# Tuning a minibinder against Treponema pallidum phosphopantetheine adenylyltransferase

Target sequence: MKAIFAGSFDPPTFGHLDLVLRARSLFAEVHVLVAVNVQKRYLLSECERVDLMRQVLGDRPGVYVFPWRSLVVTYARDVGARVLVRGVRNATDFCQEFDLAWVHRALDAGLETVFLAAKPCYAALRSSMVREVASFGGDVSTFVPRVVARLLQEKFTQA

Starting binder, 65 residues: MRIEIYKYEGFLFAFLYDADDDLLLIGETFATPENLERIKEIFLSAAKRYAKISGDYDITLRVHN

A model of the two together, with the target as the first chain:
Amino acid sequence: MKAIFAGSFDPPTFGHLDLVLRARSLFAEVHVLVAVNVQKRYLLSECERVDLMRQVLGDRPGVYVFPWRSLVVTYARDVGARVLVRGVRNATDFCQEFDLAWVHRALDAGLETVFLAAKPCYAALRSSMVREVASFGGDVSTFVPRVVARLLQEKFTQA
Amino acid sequence: MRIEIYKYEGFLFAFLYDADDDLLLIGETFATPENLERIKEIFLSAAKRYAKISGDYDITLRVHN
């Protein structure tokens, strides 16, 4: 089966990498969609987020990274994906993800949402926390791959 | 590997466990016959793929209640 894993990845984290790899162990293809919303402000550009995700994941058979500007259900229909994978870190995440899963099923009854529980070591890991720590000059190397940490350091170092 | 599917309060809850009882996958959907067959298909497919990595091809599926 083909599965979708969508997110902003602003920036990508070890939590995202873990979930994509675990999803790939369960599904024949994992399509990583880098969400692009013109109304949303991102720290990293679309190109930066896509490039970082591709570098972090490398050339892995069955893992594909694309930017996507429309509904996830439209992408799913175009590629024949039947599964949407979401990570859950706690009970609060699950409640929010349940509501979103209902919306996706209402839009396309052929697309089913399934969940992966985050490893305990990533339970508090969010891209917003990484952005905040980096903005104060903190070391993010334990949260993100080296290439990501380097780009964040450059973003907050003024010329 | 074990797939356990529970019917509760109009919902289906599905769990995929590996041979060490570690939780690999969770599903939740409305309890309809169509959704039961869909979630069985998804979880069996996922288990069969994971078997190629783990070497555990003994897959059981049980629907409770």
């Amino acid at each position: 089966m083909k599965a979708i894993f969508a997110g902003s990845f602003d920036p990508p984290t070890f939590g995202h990498l873990d979930l994509v790899l675990r999803a790939r162990s369960l599904f024949a293809e994992v399509h990583v969609l880098v969400a692009v919303n013109v109304q949303k402000r991102y720290l990293l550009s679309e190109c930066e987020r896509v490039d970082l995700m591709r570098q972090v994941l490398g050339d892995r058979p069955g893992v594909y990274v694309f930017p996507w500007r429309s509904l996830v259900v439209t992408y799913a229909r175009d590629v024949g994906a039947r599964v949407l994978v979401r990570g859950v870190r706690n009970a609060t995440d699950f409640c929010q993800e349940f509501d979103l899963a209902w919306v996706h099923r209402a839009l396309d009854a052929g697309l089913e949402t399934v969940f992966l529980a985050a490893k305990p070591c990533y339970a508090a890991l969010r891209s917003s926390m990484v952005r905040e720590v980096a903005s104060f000059g903190g070391d993010v190397s334990t949260f993100v791959p080296r290439v990501v940490a380097r780009l964040l350091q450059e973003k907050f170092t003024q010329a | 590997m074990r797939i356990e599917i529970y019917k509760y309060e109009g919902f289906l809850f599905a769990f995929l466990y590996d041979a060490d009882d570690d939780l690999l996958l969770i599903g939740e959907t409305f309890a309809t016959p169509e959704n039961l067959e869909r979630i069985k298909e998804i979880f069996l497919s996922a288990a069969k793929r994971y078997a190629k990595i783990s070497g555990d091809y003994d897959i059981t599926l049980r629907v409770h209640n």

The site on this enzyme has a strand running through E112 to A117, helical residues F94, F98, W102 and R105 on one side, and M1 and R24 to A28 on the other. The binder pairs its third strand with the target's F115 and lays its first helix across M1 and S25 to A28.

All structures and outcomes here are computed, not measured. Each step changes the parent sequence, meaning the best binder so far.

## Step 1: L24Y

L24, on the binder's third strand, only grazes target L26 and L116. Tyrosine is expected to reduce affinity sharply, and no reliable pose emerges. The ring may be too bulky, though such light contacts hardly explain the loss.

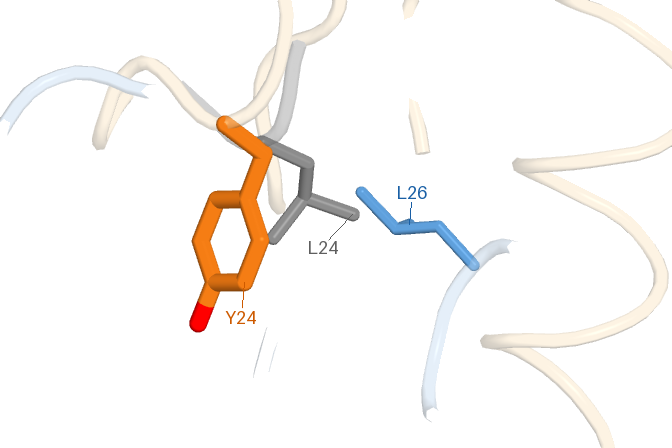
L24Y near target L26, with the old side chain gray, the new one orange and the target blue. The close-ups each come from a single predicted structure, whose polar contacts are dashed; the text goes by what most predictions agree on, which may be fewer bonds.

## Step 2: A46V

The binder's helical A46 rests on target L26. Valine comes out far behind in the prediction, with no dependable pose. Its branched side chain may crowd a close fit, and it suits helices less well than alanine.

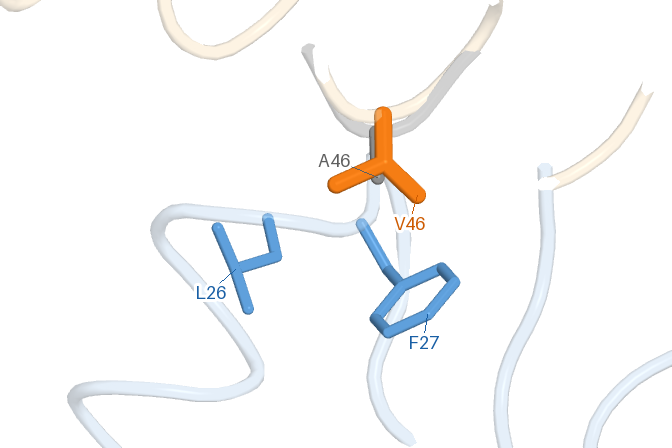
A46V beside target L26 and F27.

## Step 3: T29N

T29, on the binder's third strand, hydrogen-bonds to target E112. The change is computed to be favorable and joins the parent sequence.

N29 keeps that bond and also packs against and hydrogen-bonds to target R105, although binder R38 loses its bond to the target's A109 backbone. An amide both donates and accepts hydrogen bonds, which probably suits a spot between opposite charges.

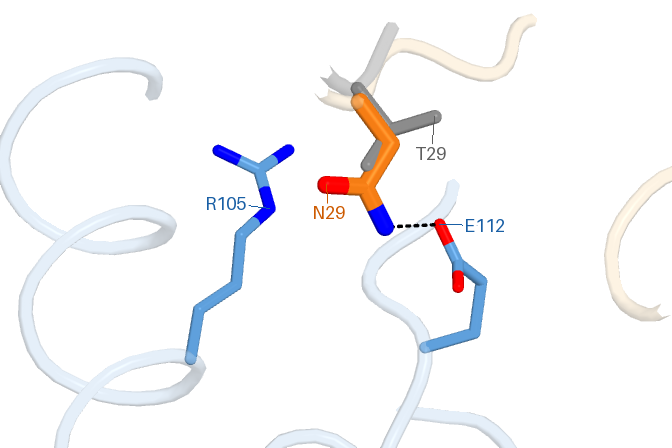
T29N with target R105 and E112.

## Step 4: L16F, I39R, R49L

Binder L16, on the second strand, brushes target L26, and helical I39 brushes E112. R49 lies across target S25 to A28, near the like-charged R24. The trio is computed to be strongly unfavorable. Without a trustworthy pose, the cause cannot be assigned.

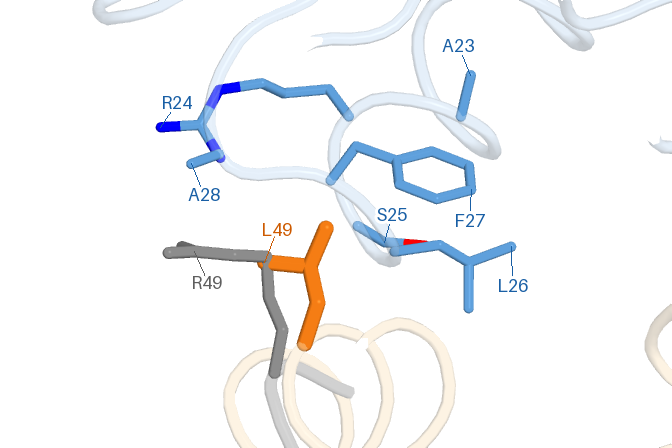
R49L overlaid on the parent pose, with target A23 to A28.

## Step 5: F13L, L24T, E28W, N29H

On the binder's sheet, F13 and E28 touch target F98, L24 touches L26, and N29 bridges R105 and E112. E28 also holds R105 by a salt bridge and a backbone hydrogen bond. This variant falls far behind in the prediction.

L13 loses contact, while T24 and W28 keep their packing. W28 drops both links to R105, and H29 bonds to R105 but no longer to E112. The thinner polar network may contribute, even though binder R38 regains its A109 bond.

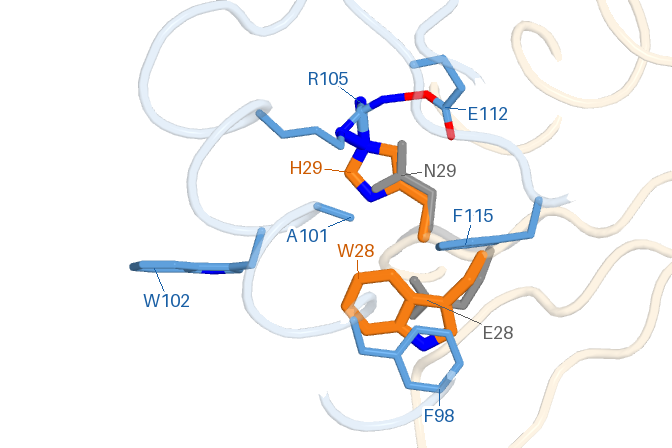
E28W and N29H among target F98, A101, W102, R105, E112 and F115.

## Step 6: L24R, L25V, A46Q

All three binder residues touch target L26, and L25 also reaches F27 and V114. The set is expected to reduce affinity greatly and yields no convincing pose. Adding charge and polar bulk while shortening a leucine could disrupt this hydrophobic cluster.

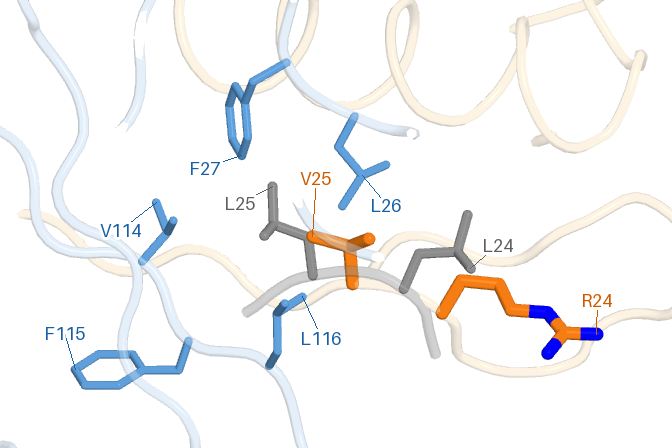
L25V and L24R overlaid on the parent pose, with target L26, F27 and V114 to L116.

## Step 7: F30E

F30, on the binder's third strand, leans on target W102. Glutamate comes out behind in the prediction. It makes no lasting contact here, so lost aromatic packing is the likely cost.

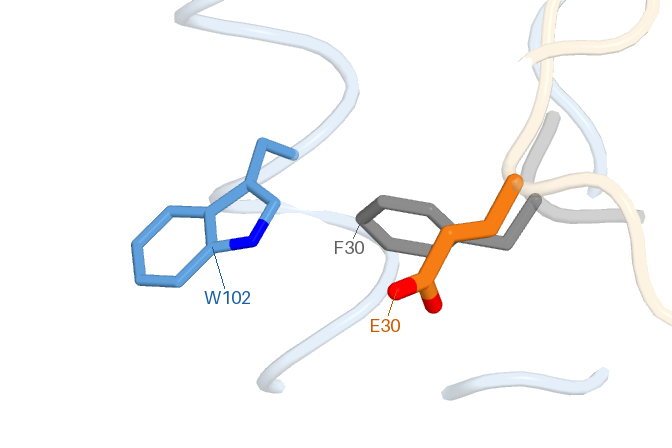
F30E next to target W102.

## Step 8: D22E, R49E, Y50N

The binder's loop residue D22 has no stable contact. On the helix, R49 covers target S25 to A28 near R24, and Y50 touches S25 and L26. The combination is expected to enhance affinity, and all three changes carry forward.

E49 turns a like-charge encounter into a salt bridge with R24. N50 hydrogen-bonds to the side chain and backbone of S25 while still touching L26, and binder A46 now reaches F27. E22 stays unengaged. Better polar matching seems likely, but no change is tested alone.

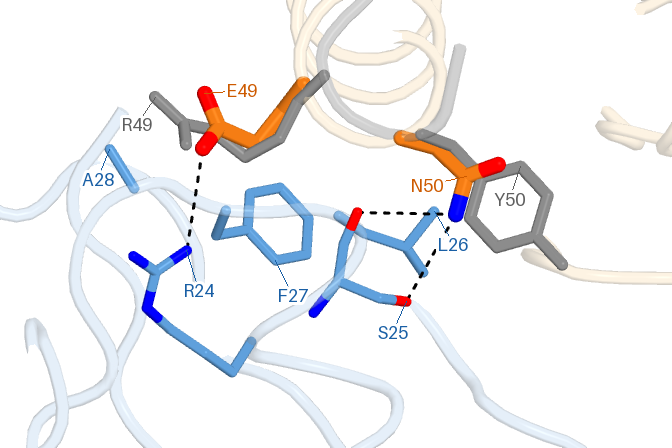
R49E and Y50N along target R24 to A28.

## Step 9: I26M, E28I, A46V, E49W

Binder I26 packs against target F94 and F115, and E28 engages F98 and R105. A46 touches L26 and F27, and E49 pairs with R24. Together the changes are computed to be highly unfavorable.

M26 trades F94 for A117 and I28 gains F94, but the salt bridges to R105 and R24 vanish, and binder N50 loses most of its contacts. V46 keeps both neighbors, yet remains a suspect given step 2.

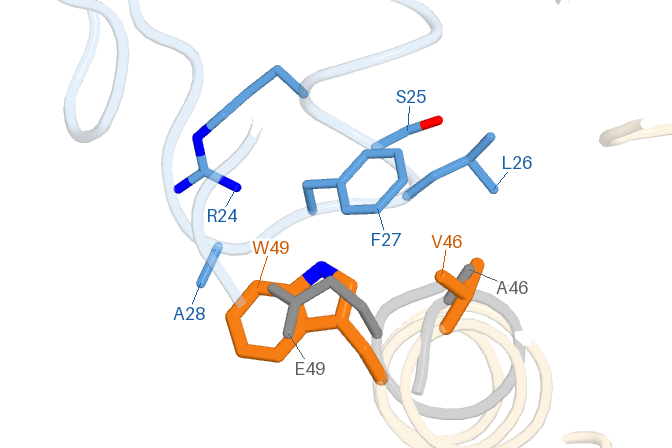
E49W and A46V facing target R24 to A28.

## Step 10: N29V

In the current model, binder N29 rests against target R105 and hydrogen-bonds to E112. A large drop in affinity is predicted for valine. V29 merely packs against E112, a contact that binder R38 loses. This position appears to need a hydrogen-bonding side chain.

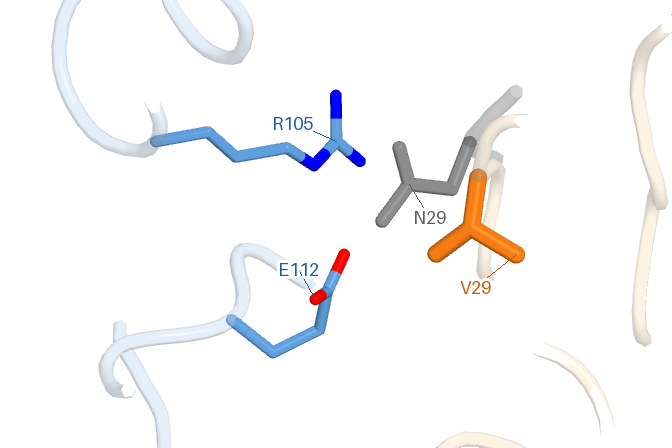
N29V with target R105 and E112.

## Step 11: I26F, E28M, F30E, S45D

Along the binder's third strand, I26 touches target F94 and F115, E28 engages F98 and R105, and F30 touches W102. Helical S45 rests on M1. The variant comes out ahead in the prediction and becomes the parent sequence.

F26 extends its packing to A117. M28 gives up the salt bridge but spans F98 and W102, and both residues keep their backbone hydrogen bonds. D45 bonds to the M1 backbone. Binder F11, I39 and F43 gain contacts with target W102, E112 and V114, respectively.

Fuller hydrophobic coverage plausibly helps. E30 touches W102 this time, but given step 7 it may simply be carried by the other changes.

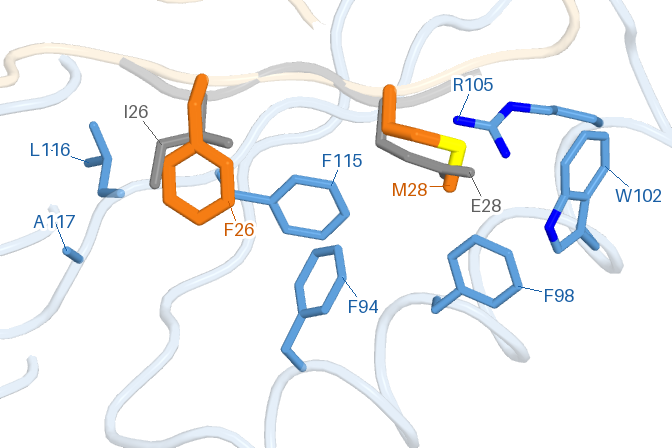
I26F and E28M among target F94, F98, W102, R105 and F115 to A117.

## Step 12: G27F, R38H, E49Q

G27, on the binder's third strand, skims target T113 and F115. Helical R38 contacts A109 and G110 and forms a salt bridge with E112, while E49 forms one with R24. The set is computed to be unfavorable.

The new binder F27 touches E112, but H38 disengages and Q49 keeps only its packing. Binder F11 and M28 also leave W102, perhaps because a ring in place of glycine shifts the sheet.

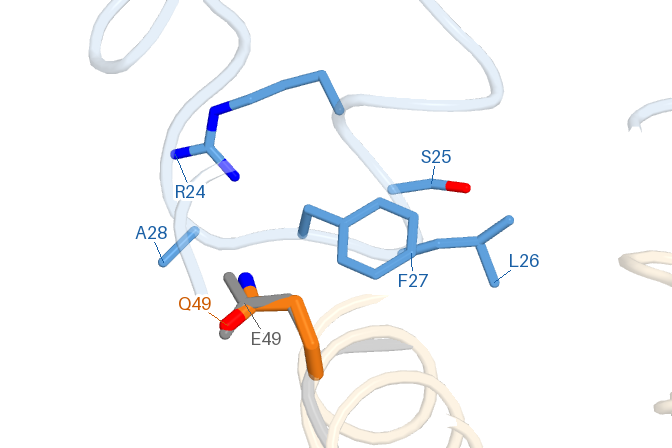
E49Q beside target R24 to A28.

## Step 13: R38N

Here binder R38, with its links to target A109, G110 and E112, changes alone. The prediction is about level, so the parent sequence stays. N38 hydrogen-bonds to target R82 instead, suggesting that the E112 salt bridge is replaceable.

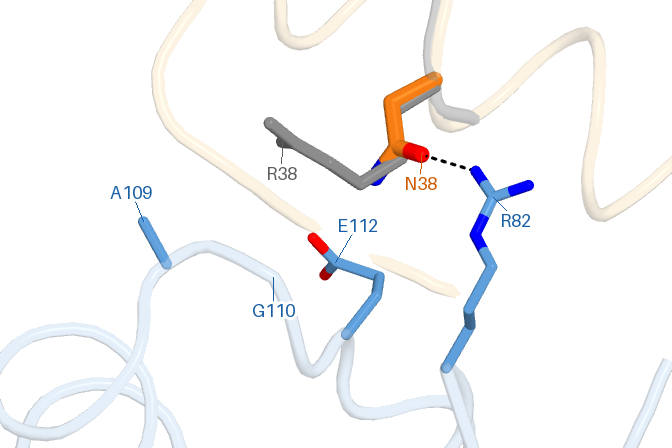
R38N with target R82, A109, G110 and E112.

## Step 14: E49N

Binder E49 pairs with target R24 and covers L26 to A28. Asparagine is expected to leave affinity roughly unchanged and is not adopted. N49 bonds to the L26 backbone and still touches L26 and F27, so a negative charge seems optional.

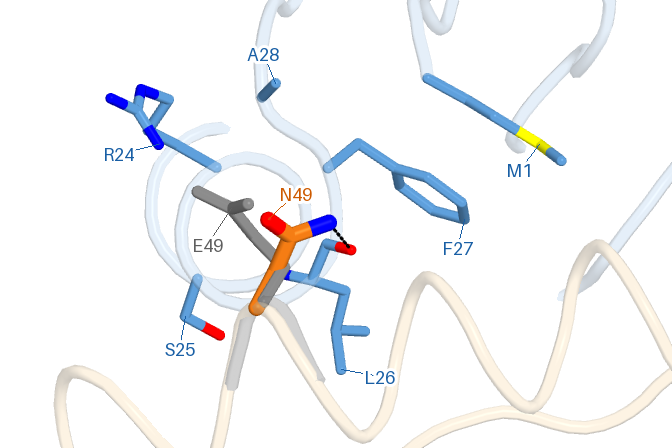
E49N with target M1 and R24 to A28.

## Step 15: L24E, L25N, F26N, R38H

Binder L24 and L25 cover target L26, with L25 also on F27 and V114. F26 touches F94, F115 and A117, and R38 pairs with E112. This variant lands far behind in the prediction, without a credible pose. Making three consecutive strand residues polar probably strips away the central packing.

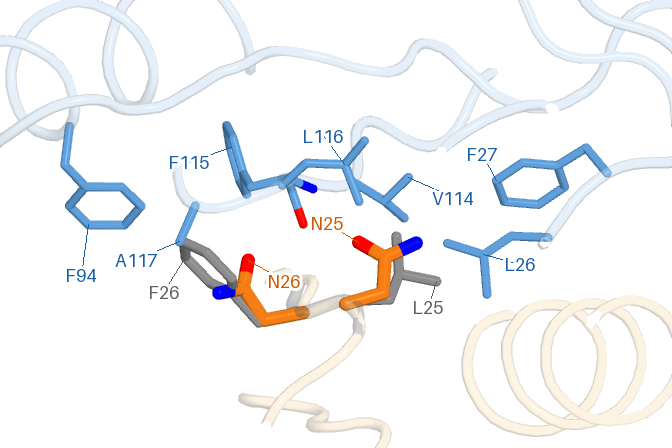
F26N and L25N overlaid on the parent pose, with target L26, F27, F94 and V114 to A117.

## Step 16: N50L

The binder's helical N50 hydrogen-bonds to target S25 and touches L26. Leucine is expected to reduce affinity. It keeps the L26 packing and the backbone-to-backbone bond but cannot make the amide's bonds to S25, which likely explains the decline.

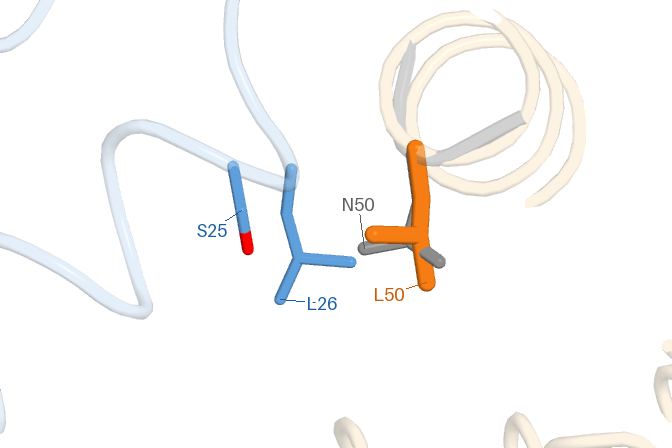
N50L against target S25 and L26.

## Step 17: F11V, L25K, E41Q

F11, on the binder's second strand, touches target F98 and W102. L25 sits among L26, F27 and V114, and helical E41 touches M1 and pairs with R82. The changes are computed to be severely unfavorable, and no pose is reliable. Lysine in a hydrophobic cluster is a plausible cause, though the other two may contribute.

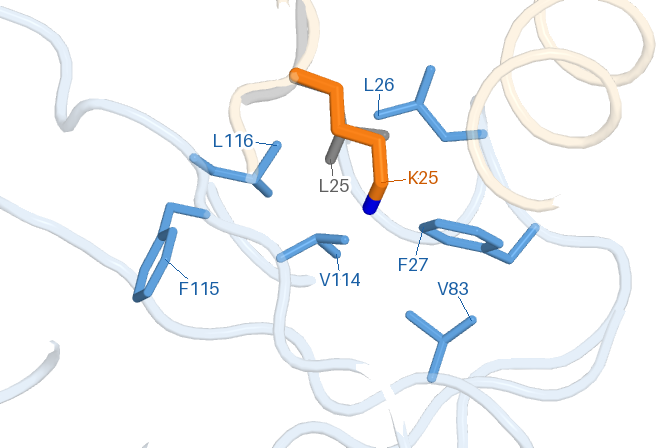
L25K overlaid on the parent pose, with target L26, F27, V83 and V114 to L116.

## Step 18: F43L

F43, on the binder's helix, touches target V114. Leucine is computed to be roughly neutral, and the parent sequence stands. L43 loses that contact and binder F26 leaves A117, so neither contact looks essential.

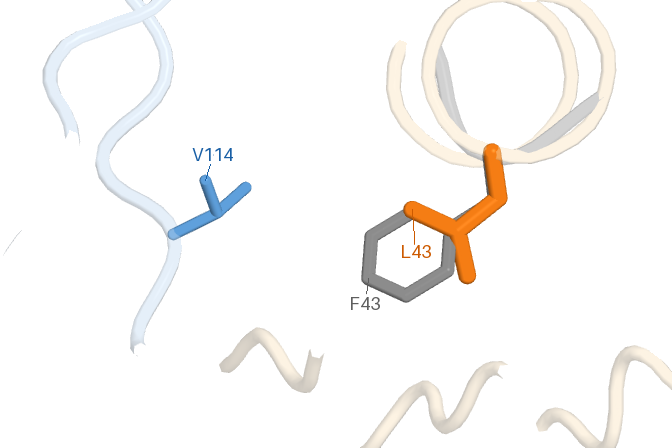
F43L near target V114.

## Step 19: M28L, N29D, F43L, D45E

Binder M28 engages target F98, W102 and R105, and N29 bridges R105 and E112. F43 touches V114, and D45 bonds to M1. The group comes out behind in the prediction.

L28 gains F94 but loses W102 and the backbone bond to R105. L43 disengages, and E45 only packs against M1. D29 forms a salt bridge with R105 but sits near the like-charged E112, which may be part of the cost.

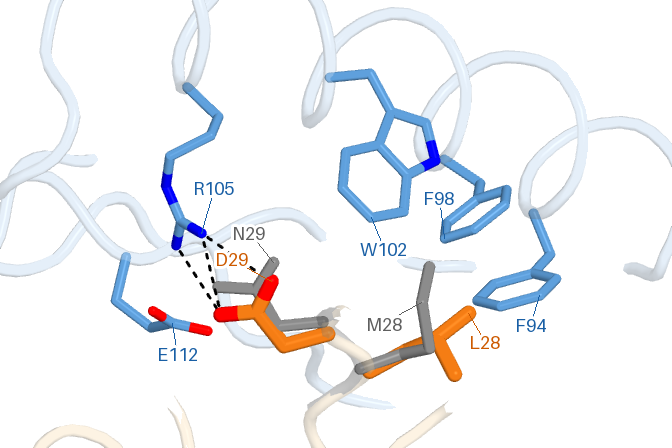
M28L and N29D among target F94, F98, W102, R105 and E112.

## What this target wants

The best design comes from step 11. It carries D22E, I26F, E28M, T29N, F30E, S45D, R49E and Y50N, and comes out far ahead of the start in the prediction, with a confidently modelled interface.

Final binder: MRIEIYKYEGFLFAFLYDADDELLLFGMNEATPENLERIKEIFLDAAKENAKISGDYDITLRVHN

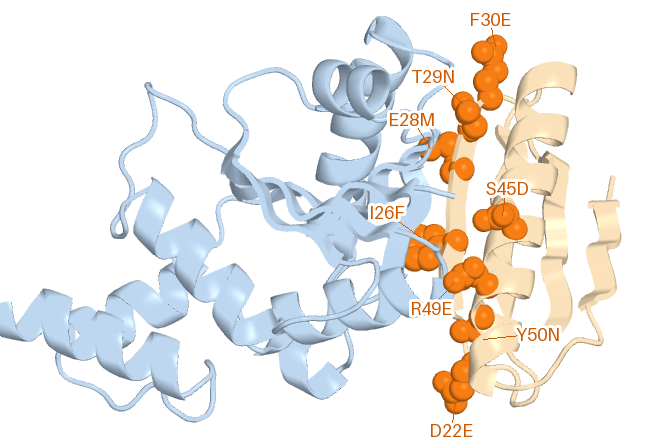
The final complex, with the target pale blue, the binder pale orange and changed side chains as orange spheres.

The predictions favor a hydrophobic binder strand paired with target F115. That means L24 and L25 against the target's L26 patch, with F26, M28 and neighboring F11 covering its aromatic residues, though much of this evidence comes from combined changes. On the helix, they favor a small A46, with I42 retained against target M1, V83 and E112.

At the edges they favor neutral amides, with binder N29 between target R105 and E112 and binder N50 at target S25. Both fare better than the hydrophobic replacements tried alone. Binder positions 38 and 49 tolerate asparagine, and 43 tolerates leucine.

The models argue against tyrosine at binder position 24, larger side chains at 46, polar residues across 24 to 26, and removing the ring at 30 without other changes.